Designing a nanobody against a DUF1798 protein

The target is a DUF1798 domain-containing protein from Peribacillus deserti, and the sequence used may cover just one domain. The site is a helical surface with a hydrophobic patch bordered by acidic and polar side chains.

Target sequence: MENRRNRLIQSTEELLELTDQIETIFNQVKEDKQERDFFEEVRPFAEAAKTLTDQWMELALEYVREENPKHIYKEQIEQAGELISTCSVQAFFPSTSLKRFKNQLQSIRYTLQAILLHIKDR

Starting nanobody: QVQLVESGGGLVQAEGSLRLSCLVSGDAFGYIFMGWYRQAPGKQREFVARINLFGKIRYADSVRGRFTISKDNSKKTLYLQMGSLQPEDTAVYYCRLIADGDYWGQGTQVTVSS

The predicted pose of the binder on its target:
């Protein structure tokens, strides 16, 4: 349905914005090397990220099931959701590996951009 | 408890301007973004504009160059300055906050007459 595709586009773009925000947090934390308060900053941010990710996951999994898009699989959707949850916490710790974290963000962005490409190319 | 209250809607002639306000009461944590969405009769709610924790702003293509989102943290208020209004901008406009929850206001009606 056109309405479901539009909601998925909007939700996917919101997750791309979230991913950029996670990277910005990571860069700031790496620069100042100060751990953030878990209960006042980390946990609430992770919960907010989960809210957006769950909304997206529902729409994206429905899209895959009902429209069977070429080269987009359920496992990629689920992995992106798990990585967003992981990164939303890891970004707040100065000890988080730079290389590993950047690779995780790249994997998230790849999946999100692939979805946008397939929906909009219709 | 977090509440979002929109105001500033009304009737305006085409090419006119209007400023919407969204007052945030209560404490929300884990702020990701605030934004404006709109819903015309019989249509699905659509994105208009958002501003994230770091001040990065995004607009829907249909409003870019005509609308300006901003926020005043001291007043806990989000704004949408709407210029060059057209009949197609007629909708109920909703304020949204994504934080430790997904919060929505009650909406404010904007009607643009030709």
């Amino acid at each position: 349905m056109e309405n479901r595709r539009n909601r998925l586009i909007q939700s996917t773009e919101e997750l791309l914005e979230l991913t950029d925000q996670i990277e910005t947090i990571f860069n700031q934390v790496k620069e100042d090397k100060q751990e953030r308060d878990f209960f006042e900053e980390v946990r609430p941010f992770a919960e907010a990220a989960k809210t957006l990710t769950d909304q997206w996951m529902e729409l994206a999994l429905e899209y895959v099931r009902e429209e069977n898009p070429k080269h987009i699989y359920k496992e990629q959707i689920e992995q992106a959701g798990e990585l967003i949850s992981t990164c939303s916490v890891q970004a707040f710790f100065p000890s988080t590996s730079l290389k590993r974290f950047k690779n995780q963000l790249q994997s998230i962005r790849y999946t999100l951009q692939a979805i946008l490409l397939h929906i909009k190319d219709r | 408890q977090v509440q979002l209250v929109e105001s500033g809607g009304g009737l305006v002639q085409a090419e006119g301007s209007l400023r919407l306000s969204c007052l945030v009461s209560g404490d929300a944590f884990g702020y990701i973004f605030m934004g404006w969405y709109r819903q015309a009769p019989g249509k699905q709610r659509e994105f208009v504009a958002r501003i994230n924790l770091f001040g990065k702003i995004r607009y829907a293509d249909s409003v870019r160059g005509r609308f300006t989102i901003s926020k005043d943290n001291s007043k806990k208020t989000l704004y949408l300055q709407m210029g060059s209004l057209q009949p197609e901008d007629t909708a109920v406009y909703y304020c949204r906050l994504i934080a430790d929850g997904d919060y929505w206001g009650q909406g404010t009606q904007v009607t643009v007459s030709s």

Numbering runs sequentially along each chain, not by an antibody scheme. Nothing here has been tested at the bench: every structure and every effect on binding is computed. Each variant is compared with the parent, meaning the best design so far. Swaps always refer to the nanobody.

The first variant is L53T/R96Q. In CDR2, L53 hydrogen-bonds through its backbone to target Q21, while R96 in CDR3 forms a salt bridge with target E14 and a hydrogen bond to Q55. The pair is predicted to weaken binding greatly, and no reliable complex emerges. Glutamine cannot replace arginine's charge, a plausible cause, though the swap at 53 may contribute.

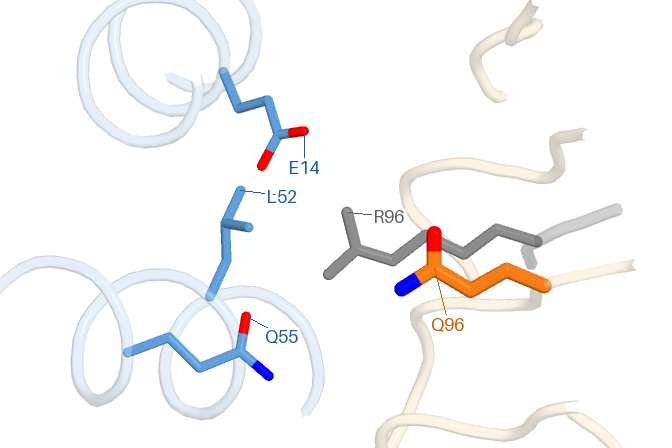
R96Q near target E14, L52 and Q55, with the old side chain gray, the new one orange and target residues blue. Here and below, any dashes link polar atoms that lie close in one sampled model; the text counts only contacts that most of the models share.

Next comes G30Q/K56R. G30 in CDR1 grazes target P44, F45 and A48, and K56 in CDR2 pairs with target D20. Binding is predicted to weaken sharply, with the nanobody's placement left uncertain. Arginine keeps the charge, so suspicion falls more on glutamine, which may lack room or disturb a loop that relies on glycine's flexibility.

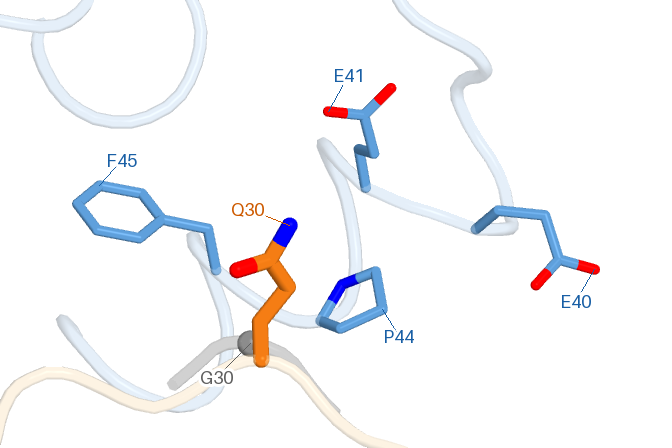
G30Q beside target E40, E41, P44 and F45.

I32Y/R58K changes both CDR1 and CDR2. I32 rests against target L18, F45, A48 and L52, with a backbone hydrogen bond to Q21, and R58 forms a salt bridge with target E17. This is predicted to strengthen binding, so it becomes the parent. Y32 keeps those hydrophobic contacts, lies against Q21, and hydrogen-bonds to both Q21 and the L18 backbone. K58 preserves the salt bridge. Binder I98 gains contact with target A48 and T51, and binder A99 bonds to T51, although F29 leaves target P44 and R96 loses Q55. Tyrosine plausibly suits a greasy patch with a polar rim, but the swaps are not tested separately.

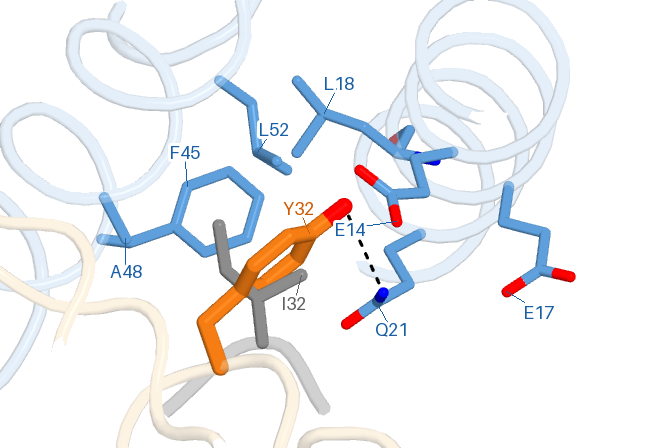
I32Y among target L18, Q21, F45, A48 and L52.

K58N/D100L removes two charges: K58, paired with target E17, and D100 in CDR3, which sits against the like-charged target E47 and bonds through its backbone to T51. The change is predicted to weaken binding substantially. L100 keeps both contacts, but N58 offers E17 only a hydrogen bond. Binder Y32 also loses Q21 and its packing with L18, while R96 regains Q55. Any relief from repulsion seems to be outweighed by these losses.

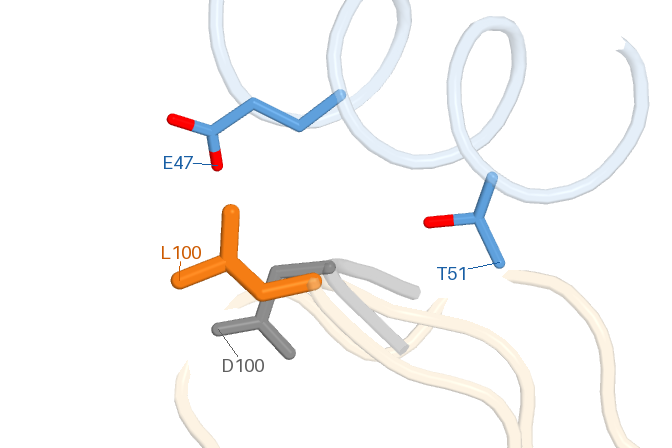
D100L next to target E47 and T51.

In F33T/I98E, the outgoing F33 contacts target E14, E17 and L52, and I98 covers target A48, T51 and L52. Together the swaps are predicted to weaken binding severely, and the model cannot settle on a complex. Threonine covers much less surface than phenylalanine, and glutamate brings a charge to a largely nonpolar spot. Either could be costly.

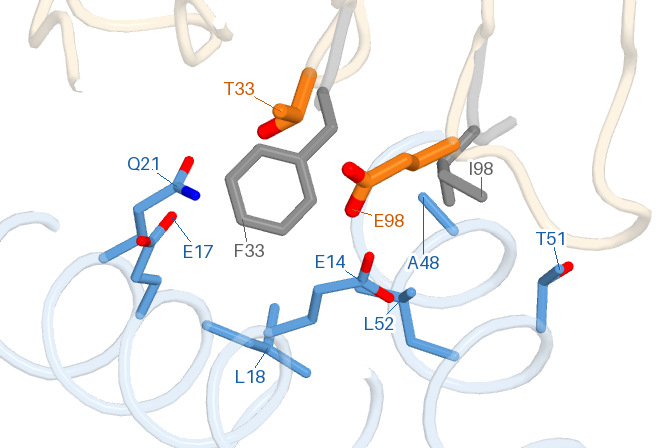
I98E and F33T laid onto the parent's pose, near target E14, E17, A48, T51 and L52.

I98F/D100T replaces the same isoleucine on target A48, T51 and L52, along with the aspartate beside target E47. It is predicted to weaken binding. F98 reaches the same three residues and T100 keeps the backbone bond to T51, but the binder loses the bonds from Y32 to Q21 and from A99 to T51, and F33 comes off L52. The larger ring may be pushing its neighbors out of place.

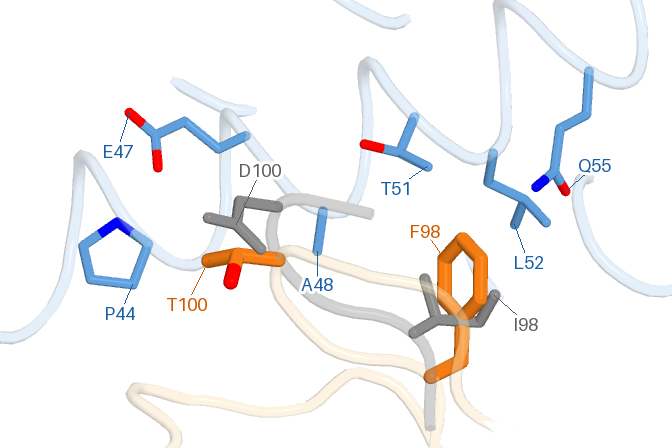
I98F and D100T facing target E47, A48, T51 and L52.

R96S/I98H alters the salt bridge to target E14 and, again, the side chain over A48, T51 and L52. Here the model predicts much weaker binding and gives no dependable pose. Serine is short and uncharged, and histidine is more polar than isoleucine, so both interactions probably suffer.

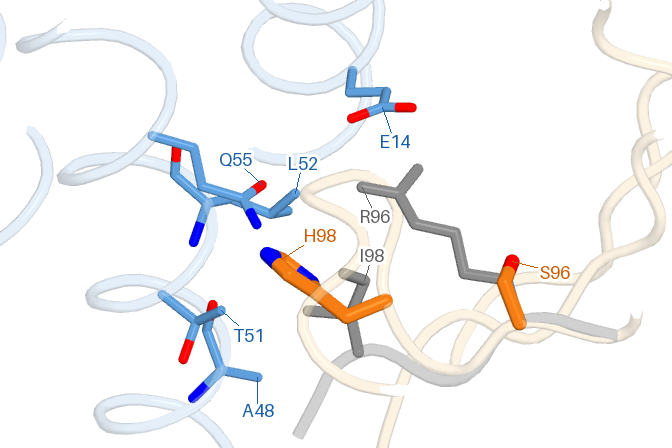
R96S and I98H laid onto the parent's pose, with target E14, A48, T51, L52 and Q55.

With F33H/N52R, the residues replaced are the ring on target E14, E17 and L52 and a CDR2 asparagine lying against target Q21. Predicted binding weakens heavily, and the arrangement of the two proteins is unresolved. Histidine may be too polar for the contact with L52, or arginine too long for the space by Q21. An extra positive charge is evidently no guarantee on this acidic target.

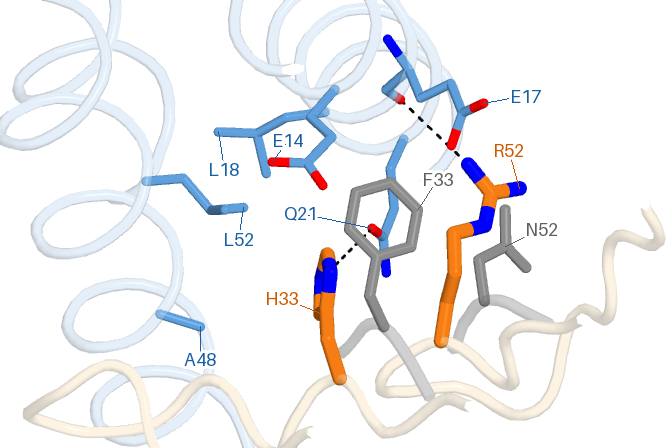
F33H and N52R near target E14, E17, Q21 and L52.

R50V/R96P takes out two arginines, R50 paired with target E17 and R96 with E14. This is predicted to weaken binding drastically, leaving no trustworthy complex. Losing both salt bridges is the simplest explanation, though proline could also distort the base of CDR3.

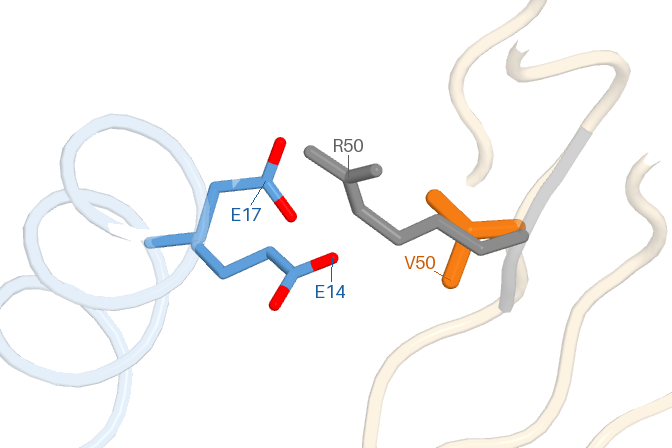
R50V laid onto the parent's pose, opposite target E14 and E17.

I98H/D100F returns to the CDR3 residues that meet target A48, T51 and L52 at 98, and E47 and T51 at 100. A large weakening of binding is predicted, again without a clear pose. Histidine at 98 has now fared badly with two different partners, which suggests a poor fit without proving it.

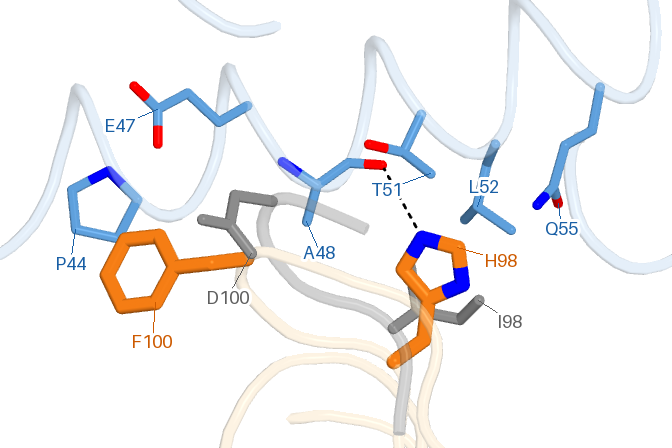
I98H and D100F by target E47, A48, T51 and L52.

Y31D/Y32R changes adjacent CDR1 tyrosines. Y31 has no consistent target contact, whereas Y32 engages target L18, Q21, F45, A48 and L52. The variant is predicted to weaken binding by a wide margin and cannot be placed with confidence. Arginine would put a charge into the hydrophobic patch, and aspartate may be repelled by nearby target glutamates.

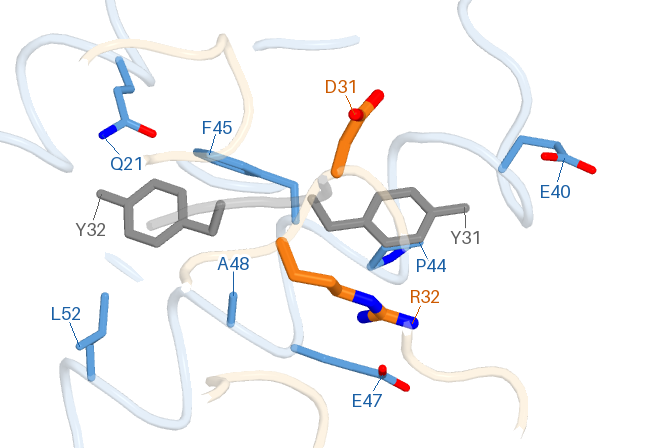
Y31D and Y32R near target E40, F45, E47, A48 and L52.

Y31R/G101P pairs a different swap of the loosely engaged Y31 with one at G101, whose backbone bonds to target T51. This too is predicted to weaken binding greatly, with no convincing complex. Proline lacks a backbone NH and restricts the loop, so it may disrupt CDR3. A role for Y31 in shaping CDR1 is also possible.

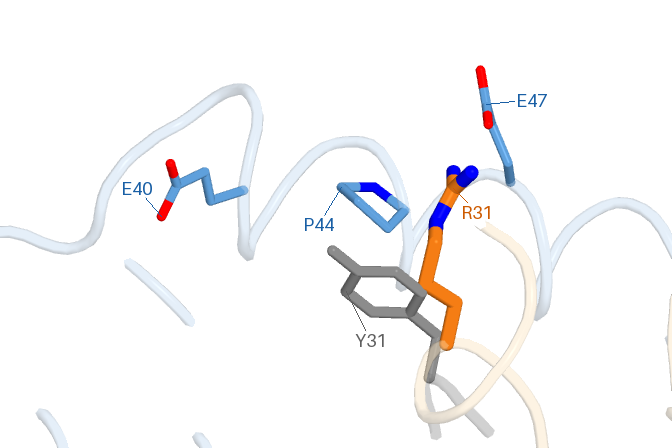
Y31R laid onto the parent's pose, near target E40, P44 and E47.

Y32I/K58N restores the starting isoleucine in place of the tyrosine bonded to target L18 and Q21, and replaces the lysine paired with E17. The prediction is weaker binding. I32 contacts L18, F45 and A48 and has a backbone bond to Q21, while N58 hydrogen-bonds to E17. Binder F29 and R96 recover target P44 and Q55, respectively, but I98 loses A48 and T51, and framework Q44 loses a bond to target N6. Both variants carrying N58 fall behind, consistent with E17 preferring a charged partner.

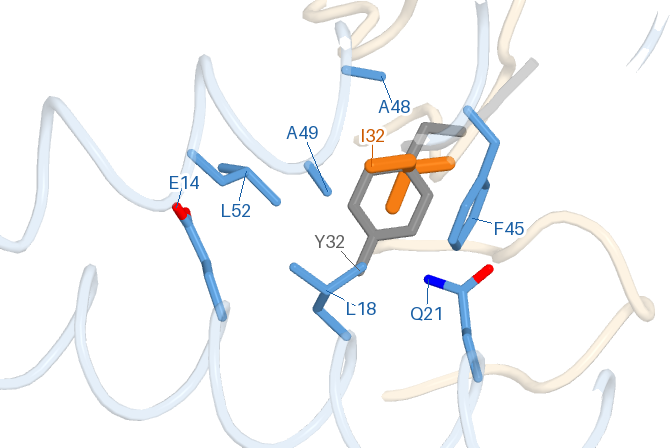
Y32I among target L18, Q21, F45, A48 and L52.

In I57T/I98V, I57 of CDR2 has no lasting contact with the target, and I98 lies on target A48, T51 and L52. The pair is predicted to strengthen binding greatly and becomes the new parent. V98 keeps all three contacts with one carbon fewer, and T57 stays out of the interface. Binder R50 adds a salt bridge to target E14, while Y32 shifts from L18 and Q21 toward P44. Valine may let the nanobody seat better, but an indirect effect of T57 cannot be excluded, and the contacts alone do not explain so large a gain.

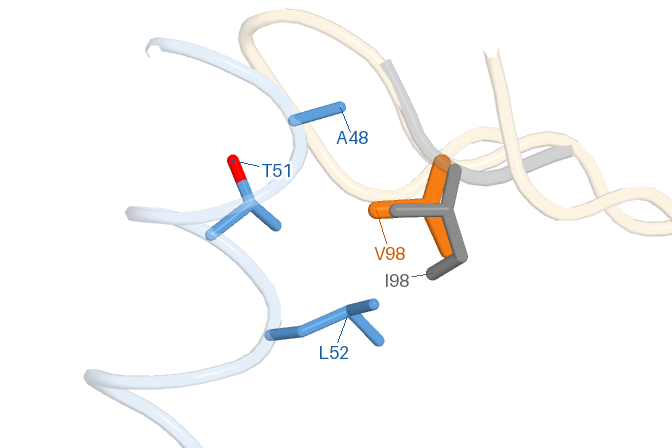
I98V against target A48, T51 and L52.

Y32I/G101E is built on this parent, where Y32 rests on target P44 and A48 and G101 only brushes T51. Binding is predicted to stay about the same, so the parent is kept. I32 reaches L18, F45, A48 and L52 and bonds through its backbone to Q21, and E101 remains peripheral. Binder N52 and D100 gain hydrogen bonds to target E17 and T51, respectively. Tyrosine therefore seems dispensable in this background.

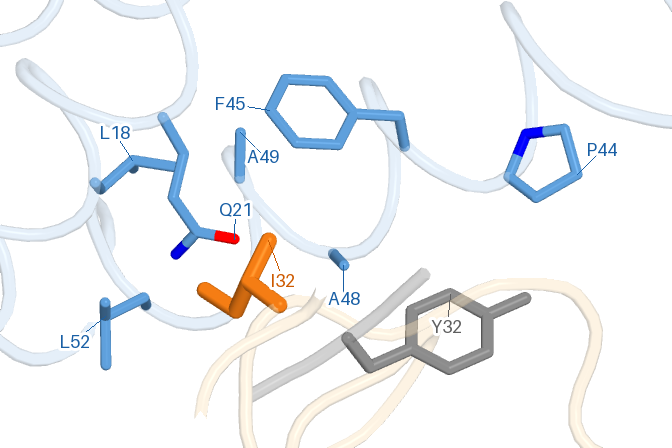
Y32I with target L18, Q21, P44, F45, A48 and L52.

F29P/G101E combines the same swap at the glycine skimming target T51 with one at F29, which now makes no regular target contact. This is predicted to weaken binding. P29 and E101 just touch target P44 and T51, respectively, while D100 bonds to T51 and is no longer close to the charge of E47. The contacts do not explain the decline. Since E101 was tolerated alongside I32, proline's effect on CDR1 is the likelier cause.

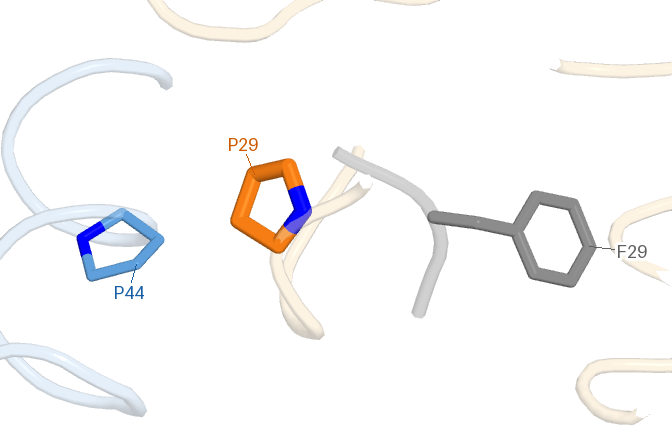
F29P near target P44, with the parent laid onto the variant's pose.

A28V/F33I changes A28, which sits clear of the target, and F33, now spanning target E17, L18, Q21 and L52. Binding is predicted to weaken. V28 stays clear and I33 makes only glancing contact with Q21 and L52, though binder R50 now also leans on E17. Isoleucine probably cannot cover the surface the ring did.

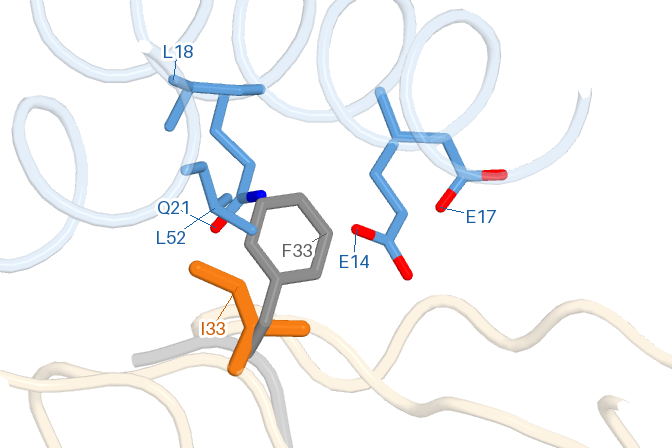
F33I facing target E17, L18, Q21 and L52.

The best design overall carries I32Y/I57T/R58K/I98V. It is predicted to bind far more strongly than the start, with moderate confidence in the modelled interface.

Final sequence: QVQLVESGGGLVQAEGSLRLSCLVSGDAFGYYFMGWYRQAPGKQREFVARINLFGKTKYADSVRGRFTISKDNSKKTLYLQMGSLQPEDTAVYYCRLVADGDYWGQGTQVTVSS

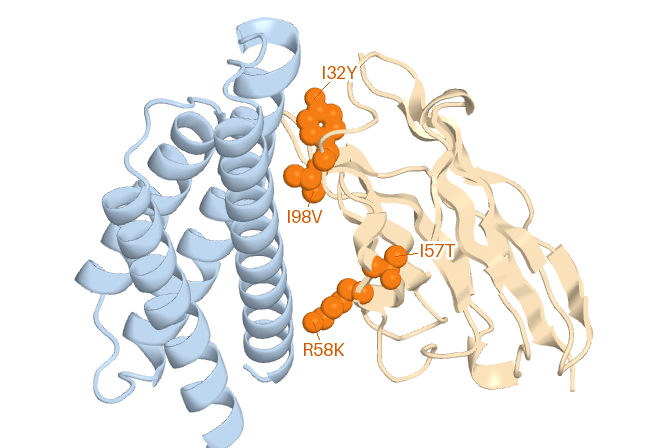
The final complex, with the target pale blue, the nanobody pale orange and the side chains changed from the start as orange spheres.

Because the swaps come in pairs, preferences at single positions are inferences. The predictions favor a compact, branched hydrophobic residue at binder 98, preferably valine, over target A48, T51 and L52. They favor phenylalanine at 33 across target E17, L18, Q21 and L52, and tyrosine or isoleucine at 32 by A48. Target E14 and E17 appear to want positive partners, supplied by binder R50 and R96, with K58 alongside E17. Framework Y37 also bonds to E14, binder N52, L53 and F54 gather around target Q21, and R96 and D102 bond to Q55.

The predictions argue against charge at 32, charge or bulk at 98, smaller or more polar residues at 33, and proline at 29, 96 or 101. They also give no support to removing D100: despite its closeness to target E47, every variant that replaces it is predicted to bind more weakly.